# Shaping a nanobody against a pentapeptide-repeat protein

A glutamine on a loop of the target lies against two aromatic side chains of the starting nanobody, a tyrosine and a tryptophan. The target is a putative pentapeptide-repeat-containing domain protein from Nostocales. All structures and effects described here are computed, with nothing measured in a laboratory.

Target sequence: MTALELLQRYAAGERRFIEVDLSGINLSGANLSEIDLCRCNLRNINLSGANLLGGSLMGSDLSGANLSKANLESVAMQGTNLENATLLGARTIETEFAGAFFRNTTTEEGDIVQGSEYFD

Starting nanobody: DVQLVESGGGLVQAGGSLRLSCAASGFTIGSYHTYWGRQAPGKGREWVSGISKYEDSTAYASSVKGRFTISRDNAKNTLYLQMNNLKPEDTALYYCARGGLGSRYSPSYWGQGTQVTVSS

Predicted starting complex, target first:
């Protein structure tokens, strides 16, 4: 699915994009509040500065994703793969990270998690 | 008062099945992201499976994928975990949780848990 197609469907009111391949697309700065991207392929996606407030990325592969400065407030990130992803400057108030996999991941504060681990 | 009460645990032989229930009160279970976690003796908590507030959005830890199924019955305000092909390493205290209101890395509410013991 292209970024244009996603944004058009979102603007039409669609919120549920389950098991969709969005790898490598650019959604930087997009307003995607309440979007449900459960079990998506989000490898190398650019979501920098995107607003995902109240949405879900649960079970998605975010390997290599750019989430820098994204609004992740109240977002479900359970069971995500964040290997090589960056969250630098992201807003993570009430973000649910249970089961998220961190390896070589840049945290919102700029620390790099070097080894593999799961949050909970 | 928010409460989560788990039931359905027990002793089962390897290869067997159990169905866990989590009765919710004080909130509408379909309005929140919820999950099952487990804690084996001497180990930290492990996220097992989550379900988003959107009914068909589920995700699983790799260790249980294909064997466990999370579901929700909104009319009964109850979360379920169907566990098939159980292994000794599945032995743990299983708890359900509601995320999104507490610290950024911890659930705000969880139940007391129900013990599952899998014998070889």

Numbering runs sequentially along each chain, without an antibody scheme, and residues belong to the binder unless identified as the target's.

That glutamine is target Gln78, met by Tyr35 of the first binding loop, CDR1, and Trp47 of the framework. In CDR2, Ser57 and the backbone of Thr58 hydrogen-bond to target Asp36 and Arg39, respectively. In CDR3, Arg104 and Tyr105 both reach target Glu108. Each mutant is built from the best design so far and compared with it.

## Mutant 1

Together, Gly50→Phe, Thr58→Trp and Arg104→His have a negative predicted effect. Beforehand, Gly50 grazes target Met58 and Gln78, the Thr58 backbone bonds to target Arg39, and Arg104 forms a salt bridge with target Glu108. The mutant cannot be placed reliably on the target. Added bulk in CDR2 or lost charge in CDR3 could be responsible.

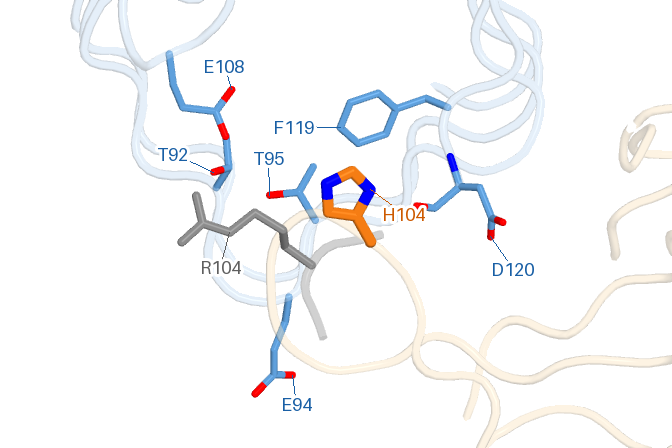
Arg104→His, with the old side chain gray, the new one orange, and target residues including Glu94, Glu108 and Phe119 blue. Throughout, dashed lines are the polar contacts of just the one model drawn; the text follows the consensus of the predictions, so the two can differ.

## Mutant 2

For Gly50→Gln alone, the predicted effect is also negative. No dependable binding geometry emerges. Glycine has no side chain yet already lies close to target Met58 and Gln78, which suggests there is little room for a glutamine.

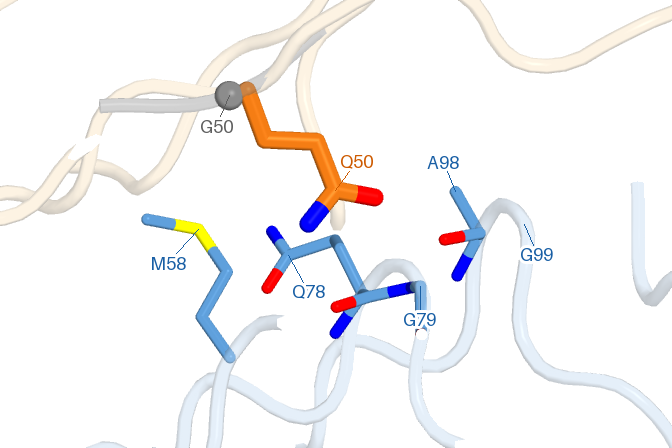
Gly50→Gln beside target Met58, Gln78 and Gly79.

## Mutant 3

The swap Tyr105→Lys has a positive predicted effect. The tyrosine's hydrogen bond to target Glu108 gives way to a salt bridge between the lysine and target Glu109. A flexible, positively charged side chain plausibly suits this acidic loop better than a neutral ring. Lys105 is carried forward.

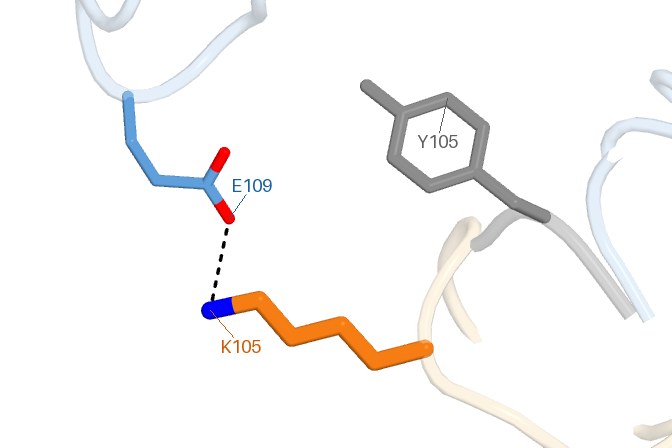
Tyr105→Lys near target Glu109, with the old binder laid onto the new pose.

## Mutant 4

Combining Tyr35→Ile, Ala59→Phe and Arg104→Tyr gives a strongly negative predicted effect. In the best design so far, Tyr35 rests against target Gln78, Glu96 and Ala98, and Ala59 against target Met58. Arg104 lies along target Phe97, Phe102, Thr107 and Phe119 while pairing with target Glu108. Tyrosine cannot supply that charge, but with three swaps and no trustworthy complex, the cause stays open.

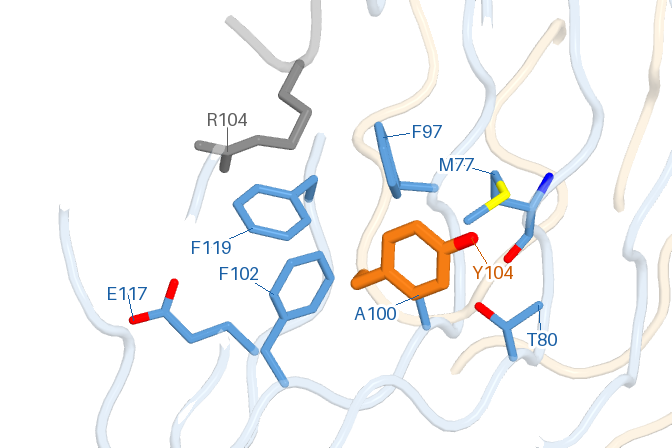
Arg104→Tyr among target Phe97, Phe102 and Phe119, with the mutant laid onto the earlier design's pose.

## Mutant 5

With His33→Leu, Ser57→Gln and Ser108→Tyr, the predicted effect is strongly negative. Before the swaps, His33 hydrogen-bonds to the target backbone at Ser74 and Ala76, Ser57 engages target Asp36 and Cys38, and Ser108 only brushes target Glu96. The mutant's placement is uncertain. Leucine's side chain cannot form hydrogen bonds, although either of the enlarged serine positions might matter as much.

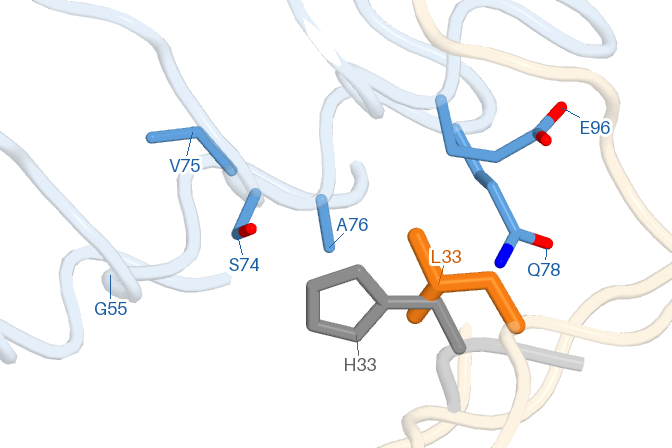
His33→Leu facing target Ser74, Val75 and Ala76.

## Mutant 6

Pro107→Tyr, in CDR3, is negative in its predicted effect. The proline has no consistent contact with the target and the mutant has no reliable pose, so contacts do not explain the result. Proline's rigidity may help shape the loop.

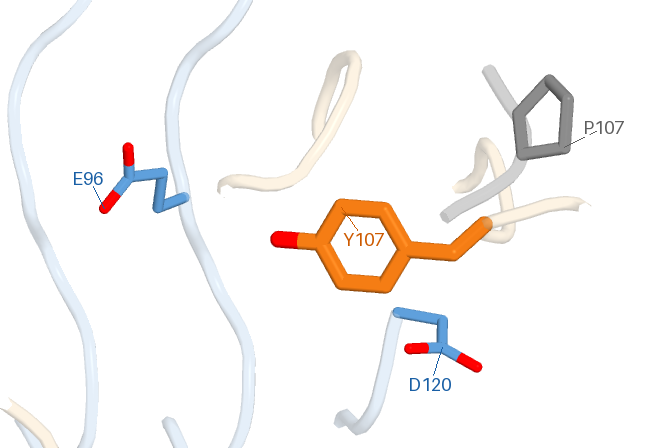
Pro107→Tyr with target Glu96 and Asp120.

## Mutant 7

The single swap His33→Tyr has a negative predicted effect. Histidine sits against target Ala76 and bonds to the backbone of that strand, whereas the tyrosine mutant cannot be positioned with confidence. The larger ring may fit this spot less well. His33 stays.

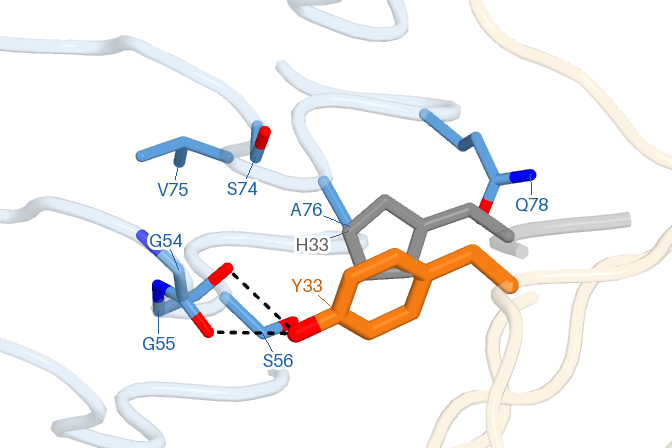
His33→Tyr beside target Ser74, Ala76 and Gln78.

## Mutant 8

Ser103→Gly produces a strongly positive predicted effect. The serine makes no lasting contact, and the glycine merely skims target Thr92, Glu94 and Thr95. The larger changes occur elsewhere: the Thr34 backbone bonds to target Gln78, Lys53 pairs with target Glu94, and Tyr54 settles against target Gly54. Meanwhile, Tyr35 loses its packing against target Gln78, as does Ser57 against target Cys38.

Glycine's small size and backbone freedom may let CDR3 lie in a way that seats the other loops better. Gly103 joins Lys105 in the best design so far.

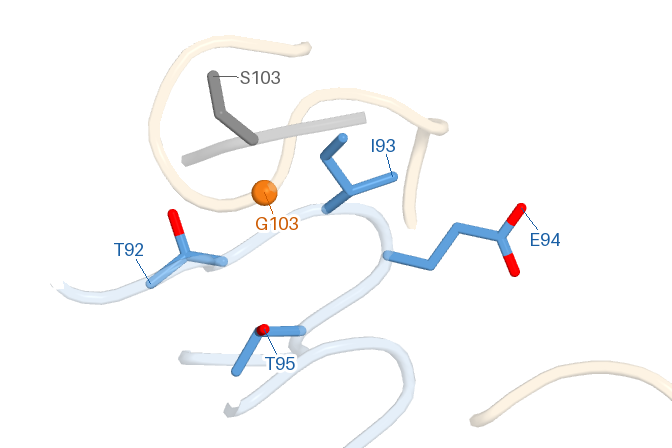
Ser103→Gly alongside target Thr92, Ile93, Glu94 and Thr95.

## Mutant 9

The predicted effect of His33→Trp is negative. Tryptophan keeps histidine's contacts with target Ser74, Ala76 and Glu96 and spreads onto target Gly55 and Val75, while Ser57 regains target Cys38. However, hydrogen bonds disappear between Thr34 and target Gln78, Tyr54 and target Ser74, and Ser57 and target Ser56. The big ring seems to gain local packing at the expense of its neighbours' polar contacts.

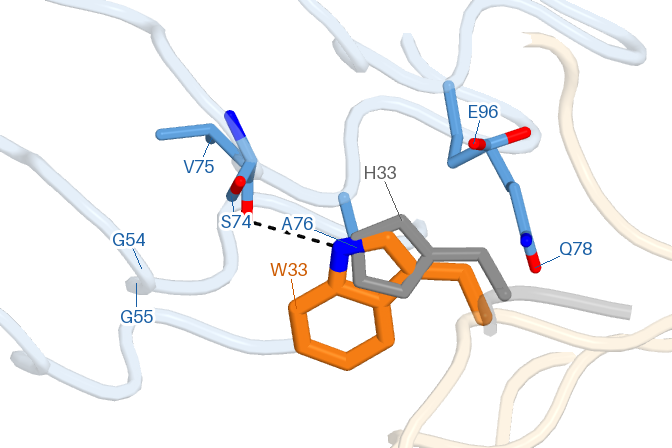
His33→Trp among target Gly55, Ser74, Val75, Ala76 and Glu96.

## Mutant 10

When His33→Trp comes with Thr58→Met and Gly103→His, the predicted effect is strongly negative. Trp33 still touches target Ala76 and Glu96 but lacks the bond to target Ser74. Met58 keeps the bond to target Arg39, which needs only its backbone. His103 reaches target Phe119, and the binder shifts, losing the polar links from Thr34, Lys53 and Tyr54. The drop exceeds that for Trp33 alone, implicating one or both added swaps.

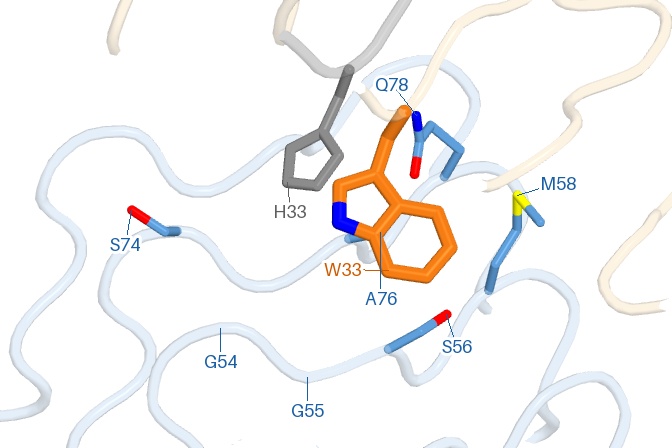
His33→Trp near target Gly55, Ser74, Ala76 and Gln78.

## Mutant 11

Ser108→Arg brings a positive predicted effect. Where serine has no stable partner, arginine forms a salt bridge with target Glu96 and leans on target Phe119. Its length and charge appear well matched to an acid beside an aromatic ring. Nearby, the backbone bond to target Glu94 passes from Leu101 to Gly102, and Lys105 gives up its bridge to target Glu109. Arg108 is retained.

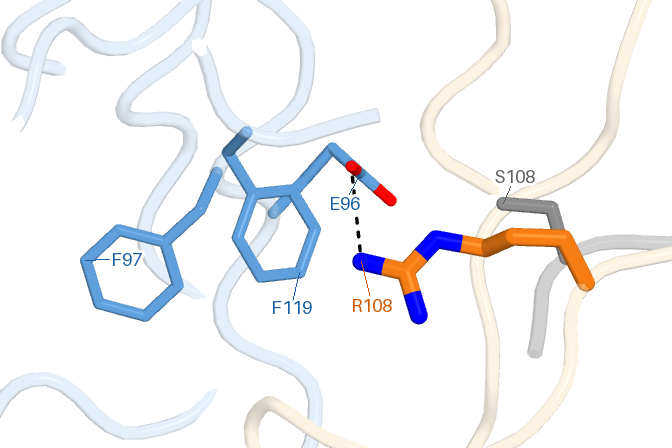
Ser108→Arg with target Glu96, Phe97 and Phe119.

## Mutant 12

For Ile51→Ala, Gly103→Leu and Arg104→Ser together, the predicted effect is strongly negative. Position 51 stays in light contact with target Met58 and Gln78. Arg104, which bridges target Glu108 and Glu109, becomes a serine with no regular partner, and Leu103 takes over its packing against target Phe97, Thr107, Glu108 and Phe119.

The binder moves, and Trp47 loses its hydrogen bond to target Gln78. One reading is that covering this patch cannot replace pairing with its charges, though no swap is tested separately.

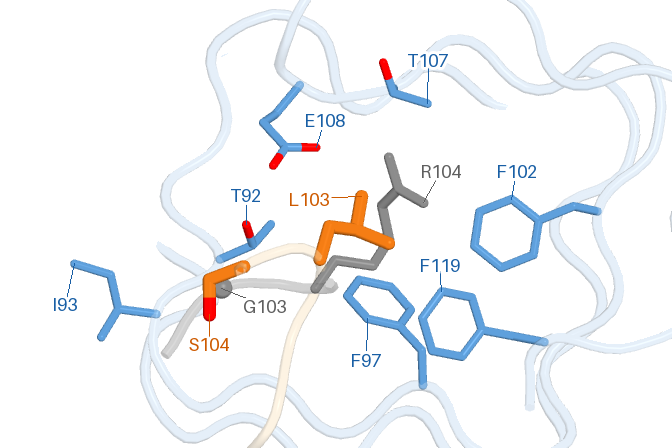
Arg104→Ser and Gly103→Leu by target Phe97, Thr107, Glu108 and Phe119.

## Mutant 13

Tyr35→Asp, Gly99→Ser and Arg104→Gly have a large negative predicted effect. Asp35 hydrogen-bonds to target Gln78 but lacks tyrosine's contact with target Ala98, and Ser99 presses closer to target Glu96. Gly104 only grazes target Glu94, leaving arginine's packing and salt bridges unreplaced. The pose changes, and His33 loses its bond to target Ser74. Removing the arginine is a plausible cause, but the other swaps may contribute.

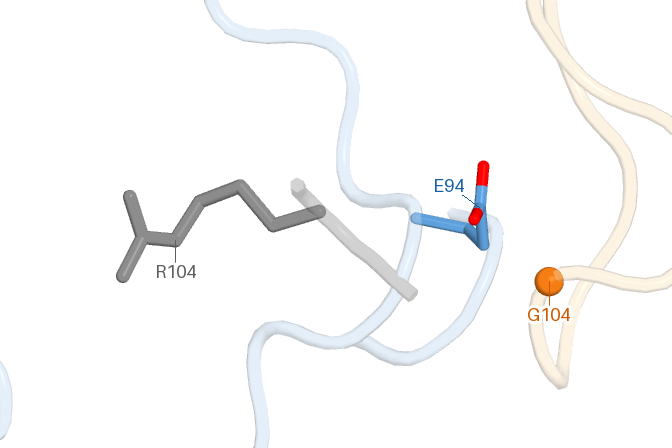
Arg104→Gly near target Glu94, with the old binder laid onto the new pose.

## Mutant 14

With Ser57→Tyr, the predicted effect is negative. Tyrosine preserves serine's hydrogen bond to target Asp36, adds one to target Arg16, and lies against both and target Cys38. Next door, however, the Thr58 backbone loses its bond to target Arg39. The ring may nudge CDR2 out of position, costing more than its new contacts return.

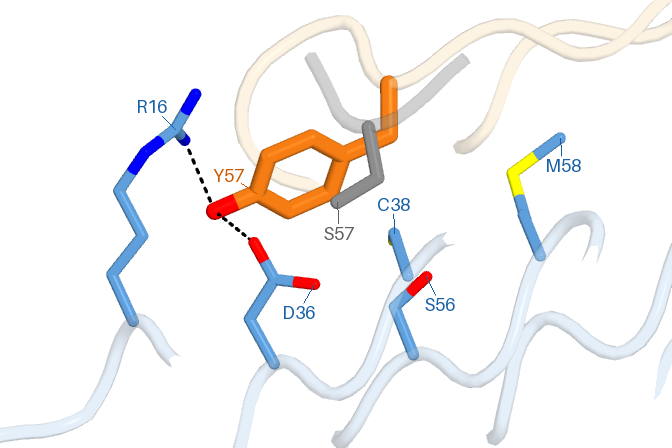
Ser57→Tyr facing target Arg16, Asp36 and Cys38.

## Mutant 15

The combination of Gly50→Thr, Gly103→Tyr and Arg104→Trp has a strongly negative predicted effect. No convincing complex is obtained. Both glycines lie close to the surface, Gly50 by target Met58 and Gln78 and Gly103 by target Thr92 and Ile93, so crowding is possible. Tryptophan also cannot reproduce arginine's salt bridges to target Glu108 and Glu109. Mutant 11 remains the best design so far.

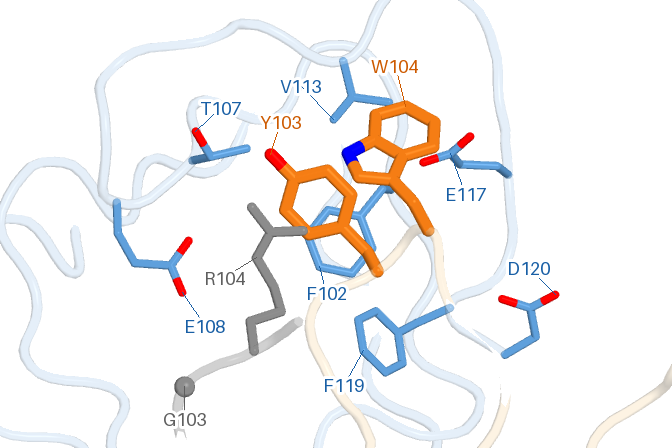
Arg104→Trp and Gly103→Tyr near target Phe102, Glu108 and Phe119, with the mutant laid onto the earlier design's pose.

## Mutant 16

Making Tyr35→Ser, Glu55→Thr and Leu101→Thr gives a positive predicted effect. Ser35 only brushes target Gln78 and Ala98, where tyrosine packs closely. Thr55 hydrogen-bonds to target Asp36, whereas glutamate just reaches target Arg16. Position 101 remains lightly in touch with target Ile93 and Glu94.

Elsewhere, His33 gains a bond to the backbone of target Ala76, the binder's Gly99 backbone bonds to target Glu96, and Ser57 meets target Cys38. Trp47 loses its hydrogen bond to target Gln78, and Lys53 its bridge to target Glu94. Removing a negative charge near an aspartate could help, as could trimming bulk, but the credit belongs to the set. All three swaps are kept.

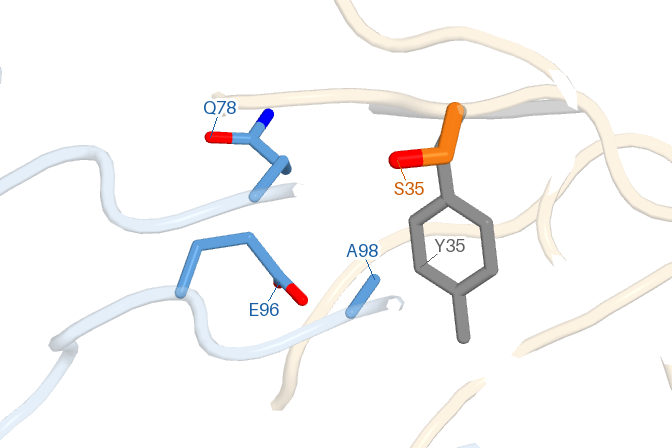
Tyr35→Ser beside target Gln78, Glu96 and Ala98.

## Mutant 17

Lys53→Arg, Tyr54→Arg and Thr101→Gly are roughly neutral in their combined predicted effect. Positions 53 and 101 make only glancing contacts before and after. Arg54 gives up tyrosine's hold on target Gly54 and Ser74, and Thr55 loses its bond to target Asp36. The contacts do not show why these losses are tolerated. The swaps are not carried forward.

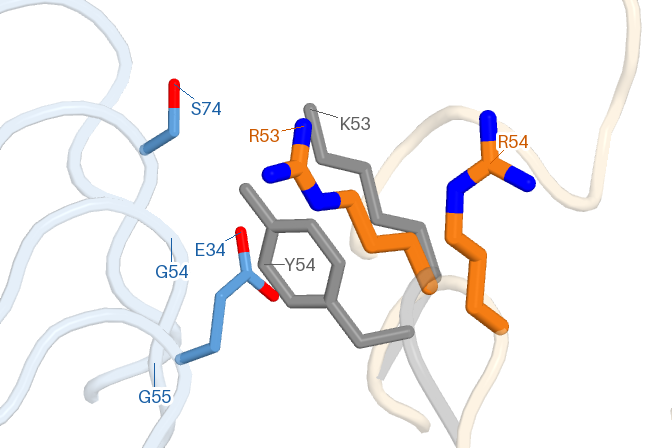
Tyr54→Arg and Lys53→Arg near target Glu34, Gly54 and Ser74.

## Mutant 18

In this background, His33→Tyr has a strongly negative predicted effect. Like histidine, tyrosine bonds to the target backbone at Ser74 and Ala76 and lies against target Val75, Ala76 and Glu96. Yet Thr34, Tyr54 and Thr55 lose their hydrogen bonds to target Gln78, Ser74 and Asp36, respectively. New contacts with target Glu94 and Phe102 do not compensate. As with tryptophan, a larger ring seems to disturb the surrounding interface.

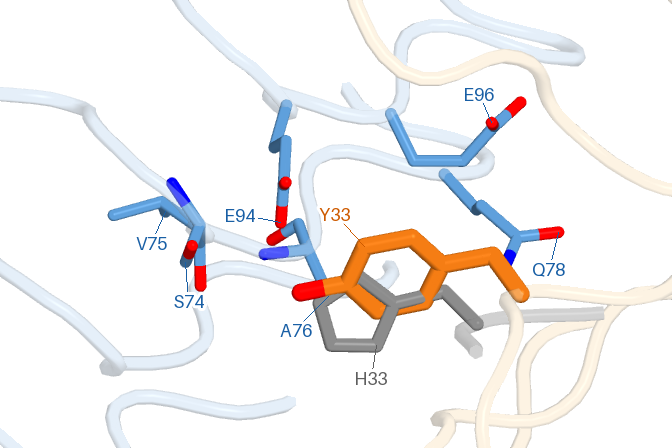
His33→Tyr among target Ser74, Val75, Ala76 and Glu96.

## What the target wants from a binder

The best design overall is mutant 16, carrying Tyr35→Ser, Glu55→Thr, Leu101→Thr, Ser103→Gly, Tyr105→Lys and Ser108→Arg. It is predicted to be far better than the start, with a confidently modelled interface.

Final nanobody: DVQLVESGGGLVQAGGSLRLSCAASGFTIGSYHTSWGRQAPGKGREWVSGISKYTDSTAYASSVKGRFTISRDNAKNTLYLQMNNLKPEDTALYYCARGGTGGRKSPRYWGQGTQVTVSS

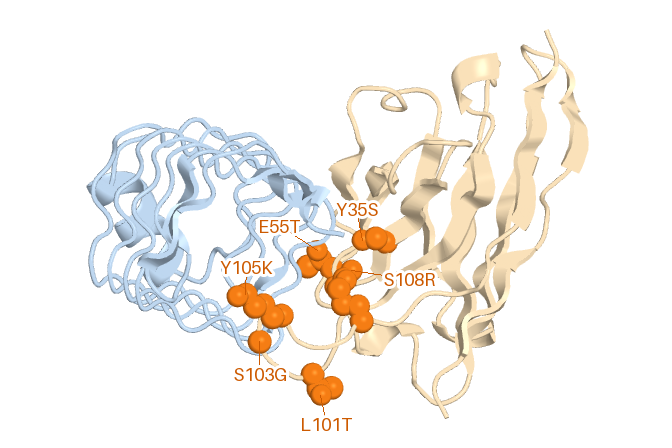
The whole final complex, with the target pale blue, the binder pale orange, and side chains that differ from the start as orange spheres.

The predictions favor long, positively charged side chains in CDR3, facing the target's acidic and aromatic patch. Arg104 pairs with target Glu108 and Glu109 while lying against target Phe97 and Phe119, and Arg108 pairs with target Glu96. Every mutant lacking Arg104 fares worse, although each carries other swaps too. Lysine is preferred to tyrosine at 105, even though its salt bridge does not persist, and glycine is favored at 103.

Around target Gln78, the favored arrangement combines Trp47 packing with backbone hydrogen bonds from Thr34 and Ile51, while a compact, polar His33 bonds to the adjoining target strand. In CDR2, the small hydroxyl side chains of Thr55 and Ser57 meet target Asp36, the Thr58 backbone holds target Arg39, and Ala59 rests on target Met58.

The predictions disfavor larger rings at 33, added bulk at 50, and tyrosine at 57 or 107. On this surface, they favor side chains that leave their neighbours' hydrogen bonds intact over bigger ones that simply touch more of the target.